# A Two-Helix Minibinder on the C-terminal Helix of a Bacterial Nucleotidyltransferase

An arginine sits third from the end of the target chain, directly after a leucine. Together they give this site its character: a positive charge beside an exposed greasy surface, at the end of a helix that opens with a glutamate. The target is a nucleotidyltransferase from Blastocatellia, and the binder is a 65-residue minibinder.

Target sequence: MEKTLRVLNRMVKDGVIERYAIGGAVAAIFYVEPINTNDLDIFFHVQDPSAGLDILAPLYEYLGYLGYKGQGEAIDIEGWPVQFLPVFNPLLEEAVEQAKEVRFQRTKTNVMQAEHLVAIMLRQA

Starting binder sequence: HMSPKELDEFIRDFLPVLKEFKKKYDKEGGLATKMIIKALFEIKKDPSLAKDIYEKFYNPVYFGQ

Backbone model:
Amino acid sequence: MEKTLRVLNRMVKDGVIERYAIGGAVAAIFYVEPINTNDLDIFFHVQDPSAGLDILAPLYEYLGYLGYKGQGEAIDIEGWPVQFLPVFNPLLEEAVEQAKEVRFQRTKTNVMQAEHLVAIMLRQA
Amino acid sequence: HMSPKELDEFIRDFLPVLKEFKKKYDKEGGLATKMIIKALFEIKKDPSLAKDIYEKFYNPVYFGQ
């Protein structure tokens, strides 16, 4: 997973995305005992979402340039299936904005806070 | 149970309650965060429990004062 997080952080550094947070089951696992392993859900926004009609296409083009392949639901990045989820409502905007910066081994990443994980799950129900 | 409007209002009320609970109790080794995550899984398994679980965070008598 650390190599996967380094790829995500490079996407931020290179301006492909502005900011991201780990959500879903992997974020929950970060806080408690291990549960079922799922796709790595990356909630993100870009600097100018109104400039493009397809927010995901630049991400997949960039990742294809780095040698990662996959289309649609998930792309395998360094052995971990990653699902990119654009922020499209105020709850998700808050969740990404207020995500906590944490370290996984030697790599920094952003993980959604527990209260946002609950609220997002309720909205999806 | 809930209409879309009622669900939006419930989420709007629940989120600040969780934030306040976490603010008060999370300094105790992250216990509040762990309790919120356990609540997540309980509600995911049985969504009808959401209001009962909300009350536990709104009235923290059950958290141990």
């Amino acid at each position: 997973m650390e190599k996967t997080l380094r790829v995500l952080n490079r996407m931020v550094k290179d301006g492909v995305i502005e900011r991201y947070a780990i959500g879903g089951a992997v974020a929950a696992i970060f806080y408690v005992e291990p549960i079922n392993t799922n796709d790595l859900d990356i909630f993100f926004h870009v600097q100018d979402p109104s400039a493009g009609l397809d927010i995901l296409a630049p991400l997949y083009e960039y990742l294809g340039y780095l040698g990662y392949k996959g289309q649609g639901e998930a792309i395998d990045i360094e052995g971990w299936p990653v699902q990119f989820l654009p922020v499209f409502n105020p709850l998700l905007e808050e969740a990404v904005e207020q995500a906590k910066e944490v370290r996984f081994q030697r790599t920094k990443t952003n993980v959604m806070q527990a209260e946002h994980l609950v609220a997002i799950m309720l909205r999806q129900a | 149970h809930m209409s879309p409007k009622e669900l939006d209002e419930f989420i709007r009320d629940f989120l600040p309650v969780l934030k306040e609970f976490k603010k008060k109790y999370d300094k105790e080794g992250g216990l509040a965060t762990k309790m919120i995550i356990k609540a997540l899984f309980e509600i995911k398994k049985d969504p009808s429990l959401a209001k009962d679980i909300y009350e536990k965070f709104y009235n923290p008598v059950y958290f141990g004062q």

The arginine is Arg123, the leucine Leu122 and the glutamate Glu115. In the starting model, the binder's first helix ran along this target helix. Its Asp8 formed a salt bridge with Arg123, Phe10, Ile11 and Phe14 covered Leu122, and Lys19 and Lys22 paired with Glu94 and Glu115. The binder's second helix placed Ile37 and Leu40 against target residues that included Tyr31, Leu117, Val118 and Met121.

Structures and outcomes alike were computed, not measured, so every effect on binding is a prediction drawn from models. Each variant was compared with the best design so far, the baseline. Mutations came in groups, so an outcome belongs to the group unless another variant helps to separate its members.

## L7K + F14P + K34R

Binding of the target by the binder was predicted to deteriorate plainly after L7K + F14P + K34R. In the baseline, Phe14 packed against the target's Leu122, while Leu7 only grazed that leucine and Lys34 only grazed Tyr31. The variant's modelled pose was too uncertain for new contacts to be read. Proline has no aromatic ring and fits poorly inside a helix, so F14P may have contributed, but the three mutations cannot be separated. The baseline stood.

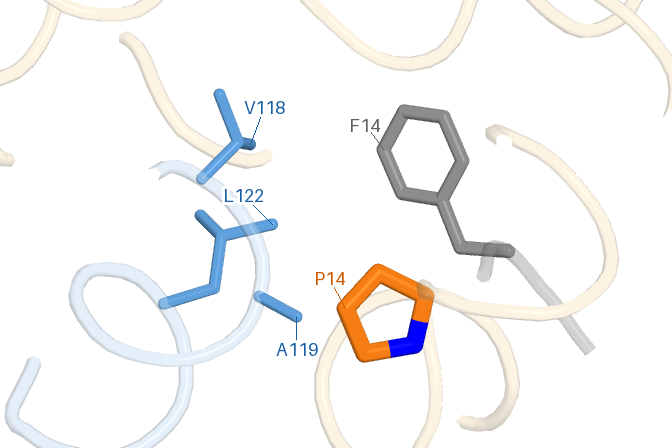
Close-up of F14P near the target's Val118, Ala119 and Leu122, with the old side chain gray, the new one orange and target residues blue. In every panel, a dashed line is a polar contact in that particular model; the discussion ignores those that don't recur across predictions.

## F10L + L40N

With the starting design still the baseline, F10L + L40N was predicted to lower affinity for the target by a large margin. Phe10 had packed on the target's Leu122, and Leu40 on Leu117, Val118 and Met121. No trustworthy arrangement emerged for the replacements. Asparagine is short and polar, probably a poor substitute for leucine among three greasy neighbors, though F10L could also have done harm. Neither mutation was kept.

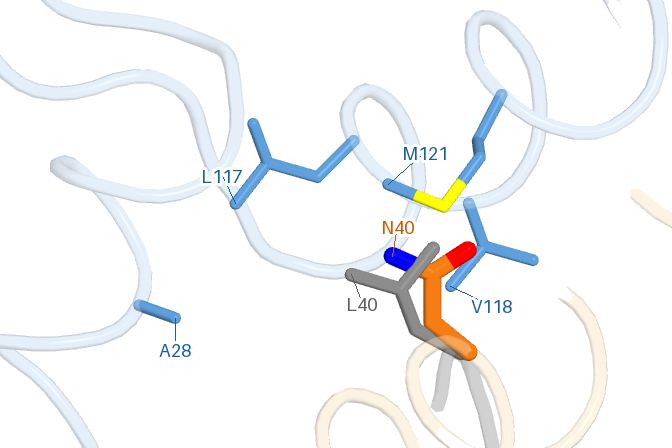
Close-up of L40N with the target's Ala28, Leu117, Val118 and Met121.

## L18D + K34R + F41Q

Carrying L18D + K34R + F41Q, the binder was predicted to form a far weaker interaction with the target than the baseline did. Leu18 had packed against the target's Glu115 and Val118, Phe41 had covered Ala28, and Lys34 had only skimmed Tyr31. The new contacts could not be read with confidence. L18D set a negative charge where the target already has one, at Glu115, and repulsion is a likely part of the loss. The baseline was unchanged.

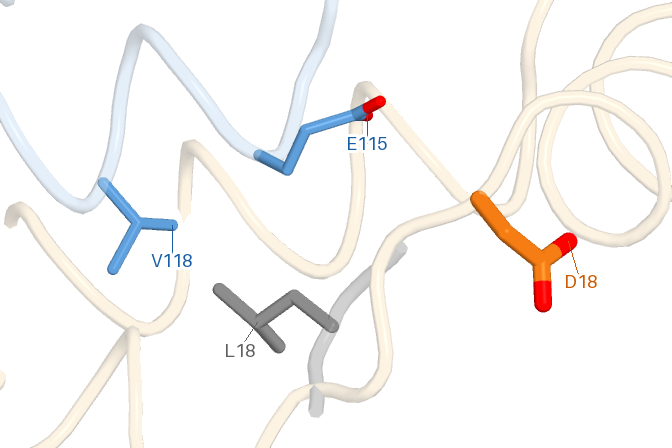
Close-up of L18D, laid onto the earlier design's pose, with the target's Glu115 and Val118.

## K19G + F41M + K44L

Binding of the target was predicted to deteriorate severely after K19G + F41M + K44L. Lys19 had done several jobs in the baseline: a salt bridge with the target's Glu94, a hydrogen bond to Gln98 and packing on Glu115. Phe41 had rested on Ala28, and Lys44 had come only marginally near Met121. The variant gave no dependable pose. Glycine has no side chain to do any of Lys19's work, which may explain part of the drop, but the other two mutations were not tested apart from it. All three were dropped.

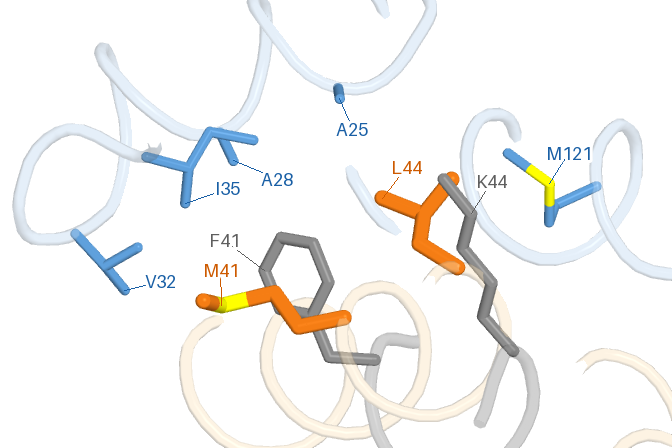
Close-up of F41M and K44L with the target's Ala25, Ala28, Val32, Ile35 and Met121.

## K19L + K34E + I36L

Against the same baseline, K19L + K34E + I36L was predicted to lower affinity for the target greatly. Lys19 was again the best-connected of the three, bound to Glu94 and Gln98 and packed on Glu115. Ile36 had packed on the target's Ala114, and Lys34 had made slight contact with Tyr31. The replacement contacts remained unclear. Leucine keeps some bulk but has no charge to offer Glu94, so the lost pairing probably mattered. The baseline carried on unaltered.

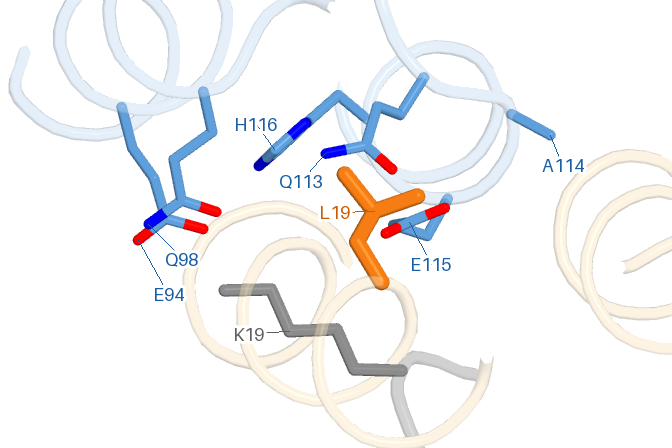
Close-up of K19L, laid onto the earlier design's pose, with the target's Glu94, Gln98, Gln113, Ala114, Glu115 and His116.

## I37F + L40K

Carrying I37F + L40K, the binder was predicted to form a plainly stronger interaction with the target than the baseline did. Ile37 had packed on the target's Ala28, Tyr31, Val32 and Ala114; Phe37 kept all four and added Leu117. Lys40 kept every partner of Leu40, namely Leu117, Val118 and Met121. The larger phenylalanine probably helped to reach the extra leucine, while lysine's long hydrocarbon chain can still lie against greasy residues. The gain belongs to the pair. Both mutations were carried forward into a new baseline.

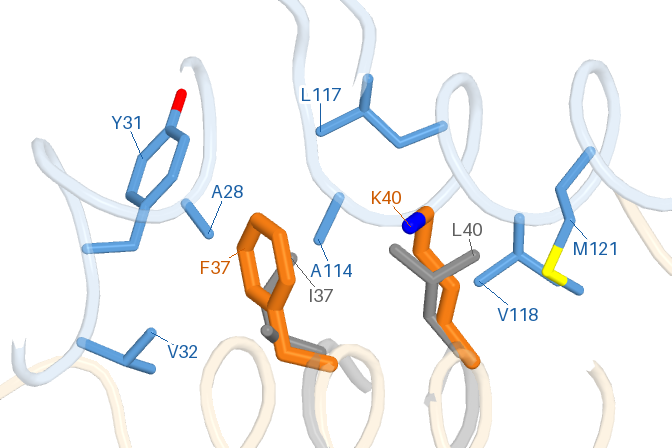
Close-up of I37F and L40K with the target's Ala28, Tyr31, Val32, Ala114, Leu117, Val118 and Met121.

## I11M + K19R + A50R

Binding of the target was predicted to deteriorate sharply after I11M + K19R + A50R. Ile11 had packed on the target's Ala119, Leu122 and Arg123, Lys19 had held its salt bridge with Glu94 and its packing on Glu115, and Ala50 had lightly touched Leu122. The new pose was not reliable. Arginine keeps lysine's positive charge, so a missing charge at position 19 cannot be the explanation, and the contacts do not show which mutation was at fault. None was kept.

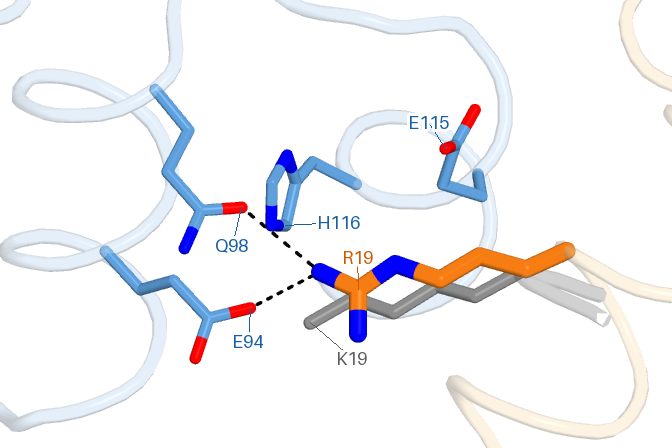
Close-up of K19R with the target's Glu94, Gln98, Glu115 and His116.

## K22R + L31K

Against the baseline carrying Phe37 and Lys40, K22R + L31K was predicted to leave affinity for the target about where it was. Lys22 had a hydrogen bond to the target's Gln113 and a salt bridge with Glu115. Arg22 lost the first, kept the second and added packing on Glu115. Position 31 had no steady target contact before or after, and Lys19 gained a hydrogen bond to Gln98. Both lysine and arginine are positively charged, which suits Glu115 and probably explains the small effect. The pair was not carried forward.

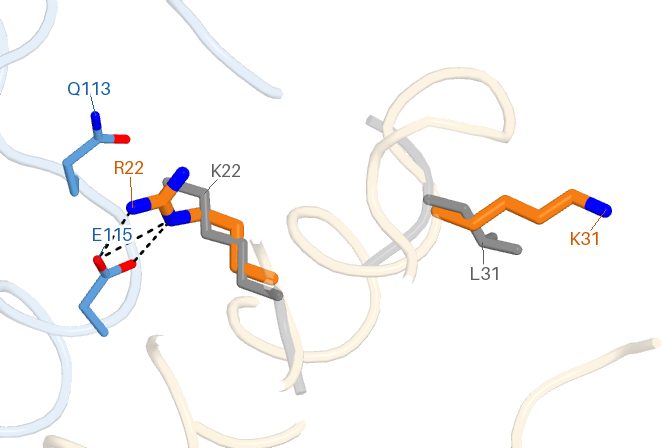
Close-up of K22R and L31K with the target's Gln113 and Glu115.

## F10W + I11L + K40R

Carrying F10W + I11L + K40R, the binder was predicted to form a much weaker interaction with the target than the baseline did. Phe10 had packed on the target's Leu122, Ile11 on Ala119, Leu122 and Arg123, and Lys40 on Leu117, Val118 and Met121. No confident new contacts could be assigned. Tryptophan is larger than phenylalanine and may have disturbed the packing on Leu122. K40R preserved the charge, so charge does not account for any harm it did. The baseline was retained.

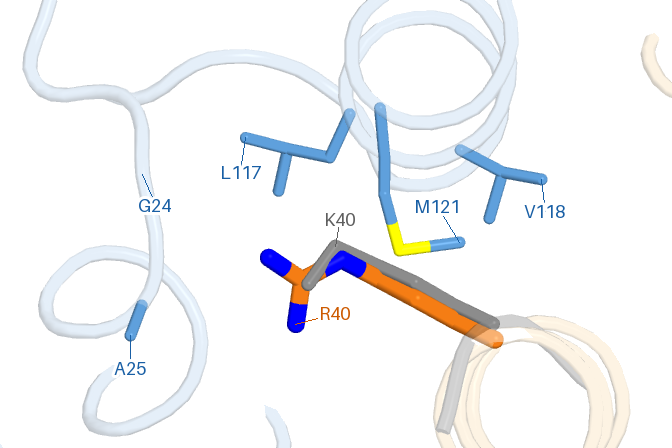
Close-up of K40R with the target's Gly24, Ala25, Leu117, Val118 and Met121.

## F14L + K22R + T33A

Binding of the target was predicted to deteriorate greatly after F14L + K22R + T33A. In the baseline, Phe14 packed on the target's Leu122, Lys22 bound Gln113 and Glu115, and Thr33 packed on Tyr31. The variant's own contacts were too uncertain to interpret. K22R had looked harmless beside L31K, which turns suspicion toward the other two mutations without proving it. Leucine is smaller than phenylalanine and lacks its ring, so F14L may have thinned the cover on Leu122. The group was set aside.

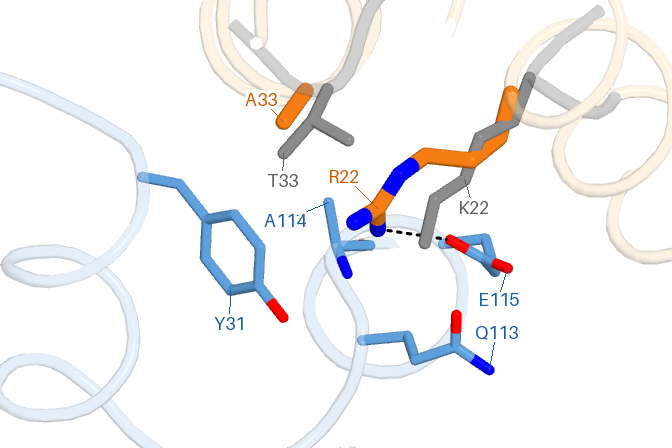
Close-up of K22R and T33A with the target's Tyr31, Gln113, Ala114 and Glu115.

## K22R + F37M + P60A

With Phe37 and Lys40 still in the baseline, K22R + F37M + P60A was predicted to raise affinity for the target plainly. Arg22 exchanged the hydrogen bond to Gln113 for packing on Glu115 and kept the salt bridge there. Met37 held Ala28, Tyr31, Ala114 and Leu117 but lost Val32. Position 60 had no steady contact in either design, and Ile11 stopped packing on Ala119. The contact list is no richer overall, so it does not explain the gain, which belongs to the group. All three mutations entered the new baseline.

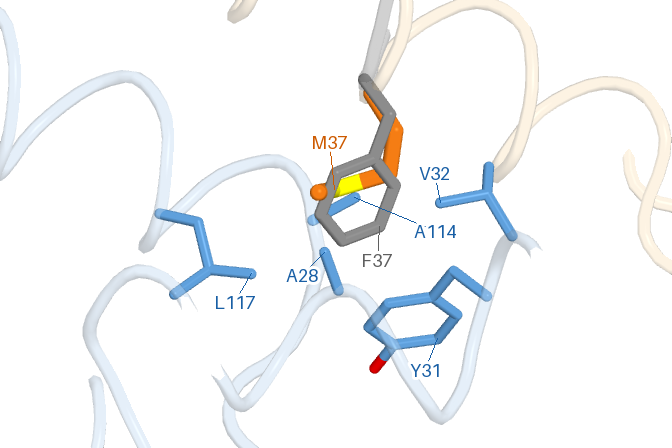
Close-up of F37M with the target's Ala28, Tyr31, Val32, Ala114 and Leu117.

## L7I + F10W + K40L

Carrying L7I + F10W + K40L, the binder was predicted to form a far weaker interaction with the target than the baseline did. Leu7 had packed on the target's Leu122, whereas Ile7 only brushed it and Arg123. Phe10 had also packed on Leu122, but Trp10 found no steady partner. Leu40 kept all three of Lys40's contacts. The lost cover on Leu122 is the likeliest visible cause, perhaps because tryptophan was too bulky there. The baseline did not change.

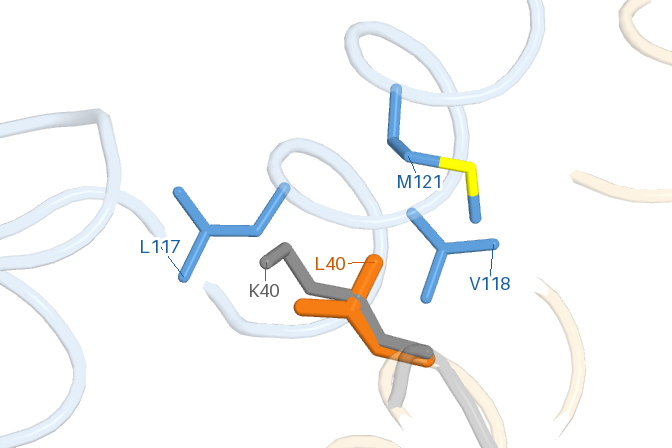
Close-up of K40L with the target's Leu117, Val118 and Met121.

## F10D + F14Y + R22H

Binding of the target was predicted to deteriorate by a wide margin after F10D + F14Y + R22H. Phe10 had packed on the target's Leu122; Asp10 had no steady contact. Tyr14 kept Leu122 and added Val118, while His22 kept packing on Glu115 but exchanged its salt bridge for a hydrogen bond. Nearby, Leu7 and Ile11 lost Leu122, and Asp13 replaced Asp8 as the partner of Arg123. A charged aspartate is a poor match for greasy Leu122, which probably weighed more than the contacts gained. The mutations were discarded.

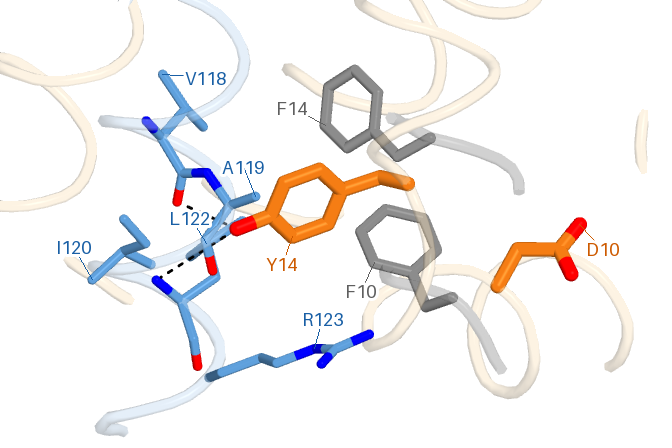
Close-up of F14Y and F10D with the target's Val118, Ala119, Ile120, Leu122 and Arg123.

## I11D + R22H

Against the baseline with Arg22 and Met37, I11D + R22H was predicted to lower affinity for the target substantially. Ile11 had packed on the target's Leu122 and Arg123. Asp11 formed a salt bridge with Arg123 but lost Leu122, which Leu7 also released. His22 packed on Glu115 and hydrogen-bonded to it, without the former salt bridge, and Leu15 gained Ala119. One added charge pair probably did not repay the lost greasy cover. The baseline remained.

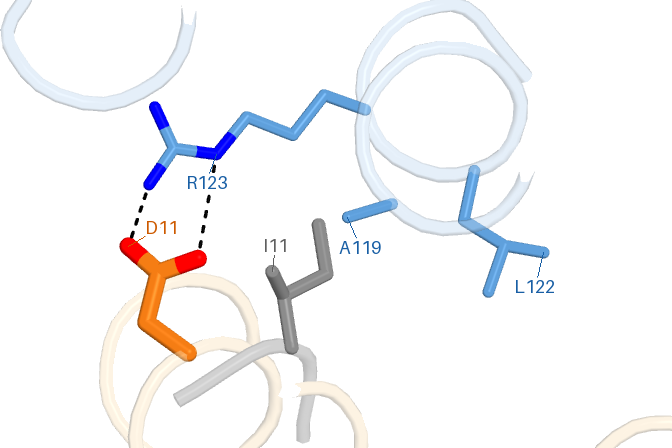
Close-up of I11D with the target's Ala119, Leu122 and Arg123.

## L7R + L31K + T33A

Carrying L7R + L31K + T33A, the binder was predicted to form a plainly stronger interaction with the target than the baseline did. Leu7 had packed only on the target's Leu122. Arg7 kept that contact, packed on Arg123 and made hydrogen bonds to the backbone of Arg123 and Ala125. Ala33 still packed on Tyr31, as Thr33 had, and Lys34 joined it there. Ile11 packed on Ala119 again, and Lys31 touched nothing steadily. Arginine's long, polar side chain probably helped by adding bonds that leucine cannot make, though the group was not divided. All three mutations were carried forward.

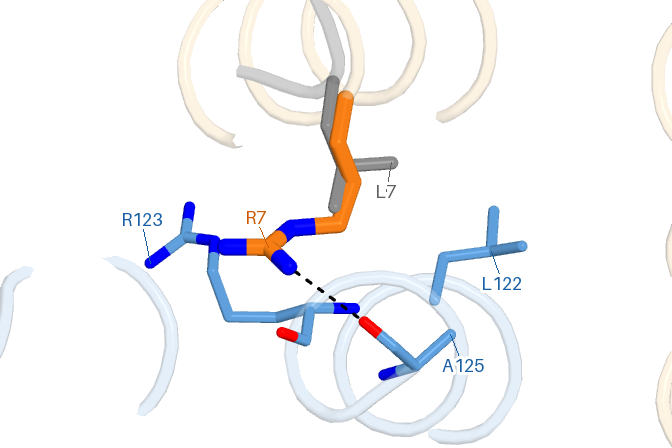
Close-up of L7R with the target's Leu122, Arg123 and Ala125.

## D8R + K34R + I36K

Binding of the target was predicted to deteriorate heavily after D8R + K34R + I36K. Asp8 had held a salt bridge with the target's Arg123, Lys34 had packed on Tyr31, and Ile36 on Ala114. No reliable pose showed what replaced them. D8R set one positive charge against another at Arg123, a probable source of repulsion, but I36K also put a charge beside small, nonpolar Ala114. The baseline with Arg7 was kept.

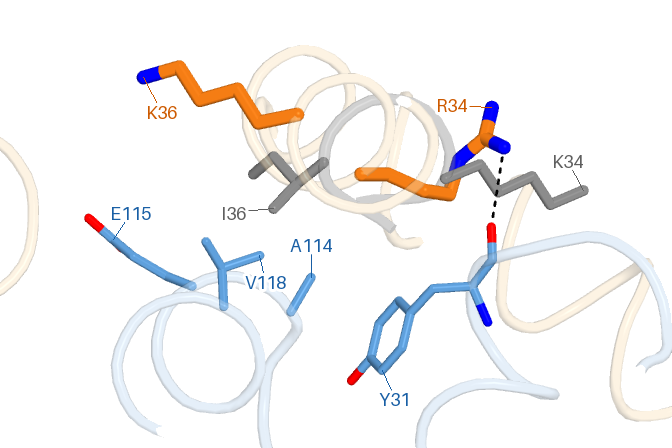
Close-up of K34R and I36K with the target's Tyr31, Ala114, Glu115 and Val118.

## L15H + K19L + I36L

Against the Arg7 baseline, L15H + K19L + I36L was predicted to lower affinity for the target to a large degree. Leu15 had packed on the target's Glu115 and His116, Lys19 had paired with Glu94 and packed on Glu115, and Ile36 had packed on Ala114. The new contacts were not resolved with confidence. As before, leucine at position 19 could not supply the charge that Glu94 had been paired with, a likely but unisolated cause. Nothing was carried forward.

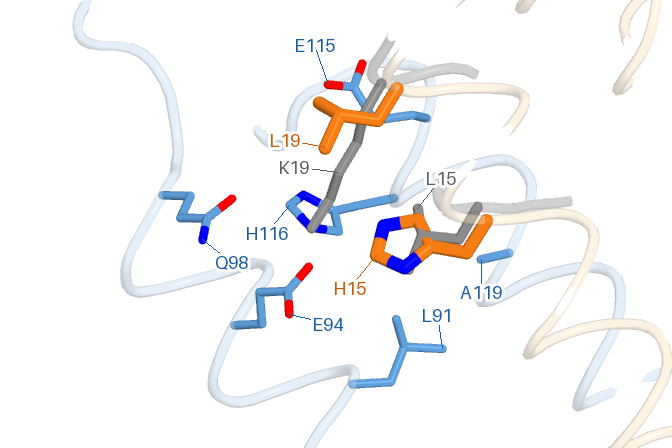
Close-up of L15H and K19L with the target's Leu91, Glu94, Gln98, Glu115, His116 and Ala119.

## D8N + F10Y

Carrying D8N + F10Y, the binder was predicted to form a far weaker interaction with the target than the baseline did. Asp8 had formed a salt bridge with the target's Arg123, and Phe10 had packed on Leu122; Asn8 and Tyr10 had no steady contacts. Arg7 also lost its packing on both target residues and its hydrogen bond to the backbone of Arg123, while Leu15 gained Ala119. Asparagine has no negative charge for Arg123, which probably loosened this end of the interface. Both mutations were rejected.

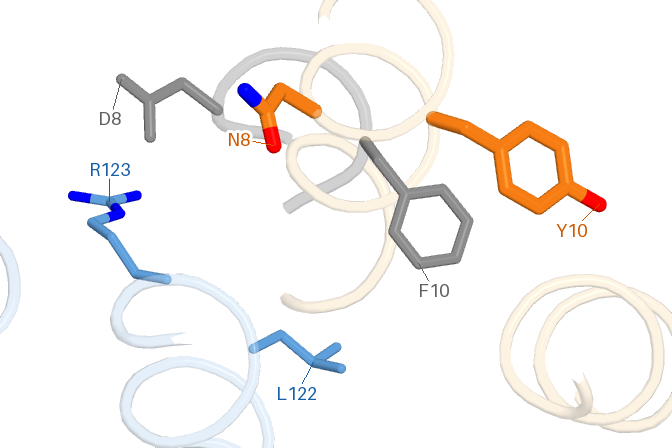
Close-up of F10Y and D8N with the target's Leu122 and Arg123.

## The best design

The overall best was the variant that introduced L7R + L31K + T33A, predicted to bind far better than the starting design. Relative to that start, it carries L7R, K22R, L31K, T33A, I37M, L40K and P60A.

Final binder sequence: HMSPKERDEFIRDFLPVLKEFRKKYDKEGGKAAKMIMKAKFEIKKDPSLAKDIYEKFYNAVYFGQ

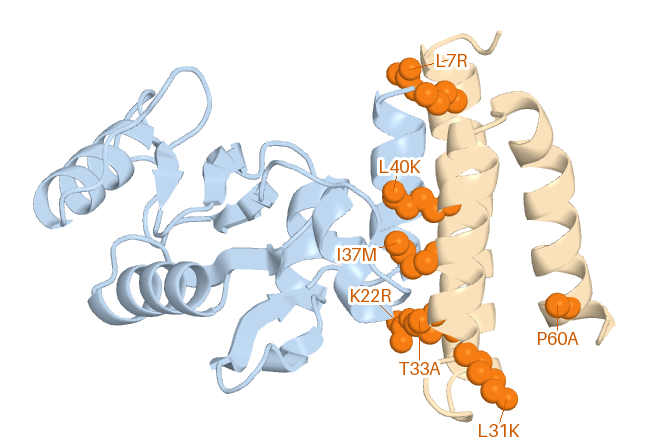
The whole final complex, with the target pale blue, the binder pale orange and the side chains that differ from the start shown as orange spheres.

## What this target wants from a binder

The predictions favor a first helix that covers the target's Leu122 with greasy side chains and answers the charges on either side. Phe10, Ile11 and Phe14 supply the cover. Every replacement tried at these positions fell in a losing group, including close relatives such as F10Y and I11L, so keeping them is the safer choice, although none was tested alone.

Asp8 suits Arg123 because their charges are opposite, and both D8N and D8R accompanied large predicted losses. Arg7 appears useful beside it, with bonds to the target's backbone. At the other end, Lys19 should stay: glycine, leucine and even arginine there came with large losses, always in company. Position 22 wants a positive charge for Glu115. Lysine and arginine both served, while histidine appeared only in losing variants.

On the second helix, position 37 favors a sizeable greasy residue, with methionine in the best design. Position 40 favors lysine, which covers Leu117, Val118 and Met121 as leucine does; why it should be preferred is not clear from the contacts. Ile36 is best left beside Ala114. Alanine at position 33 is acceptable in the final setting, though it also appeared in a losing group.

The main things to avoid are a negative charge facing Glu115, a positive one facing Arg123, and polar or oversized replacements where the binder covers Leu122.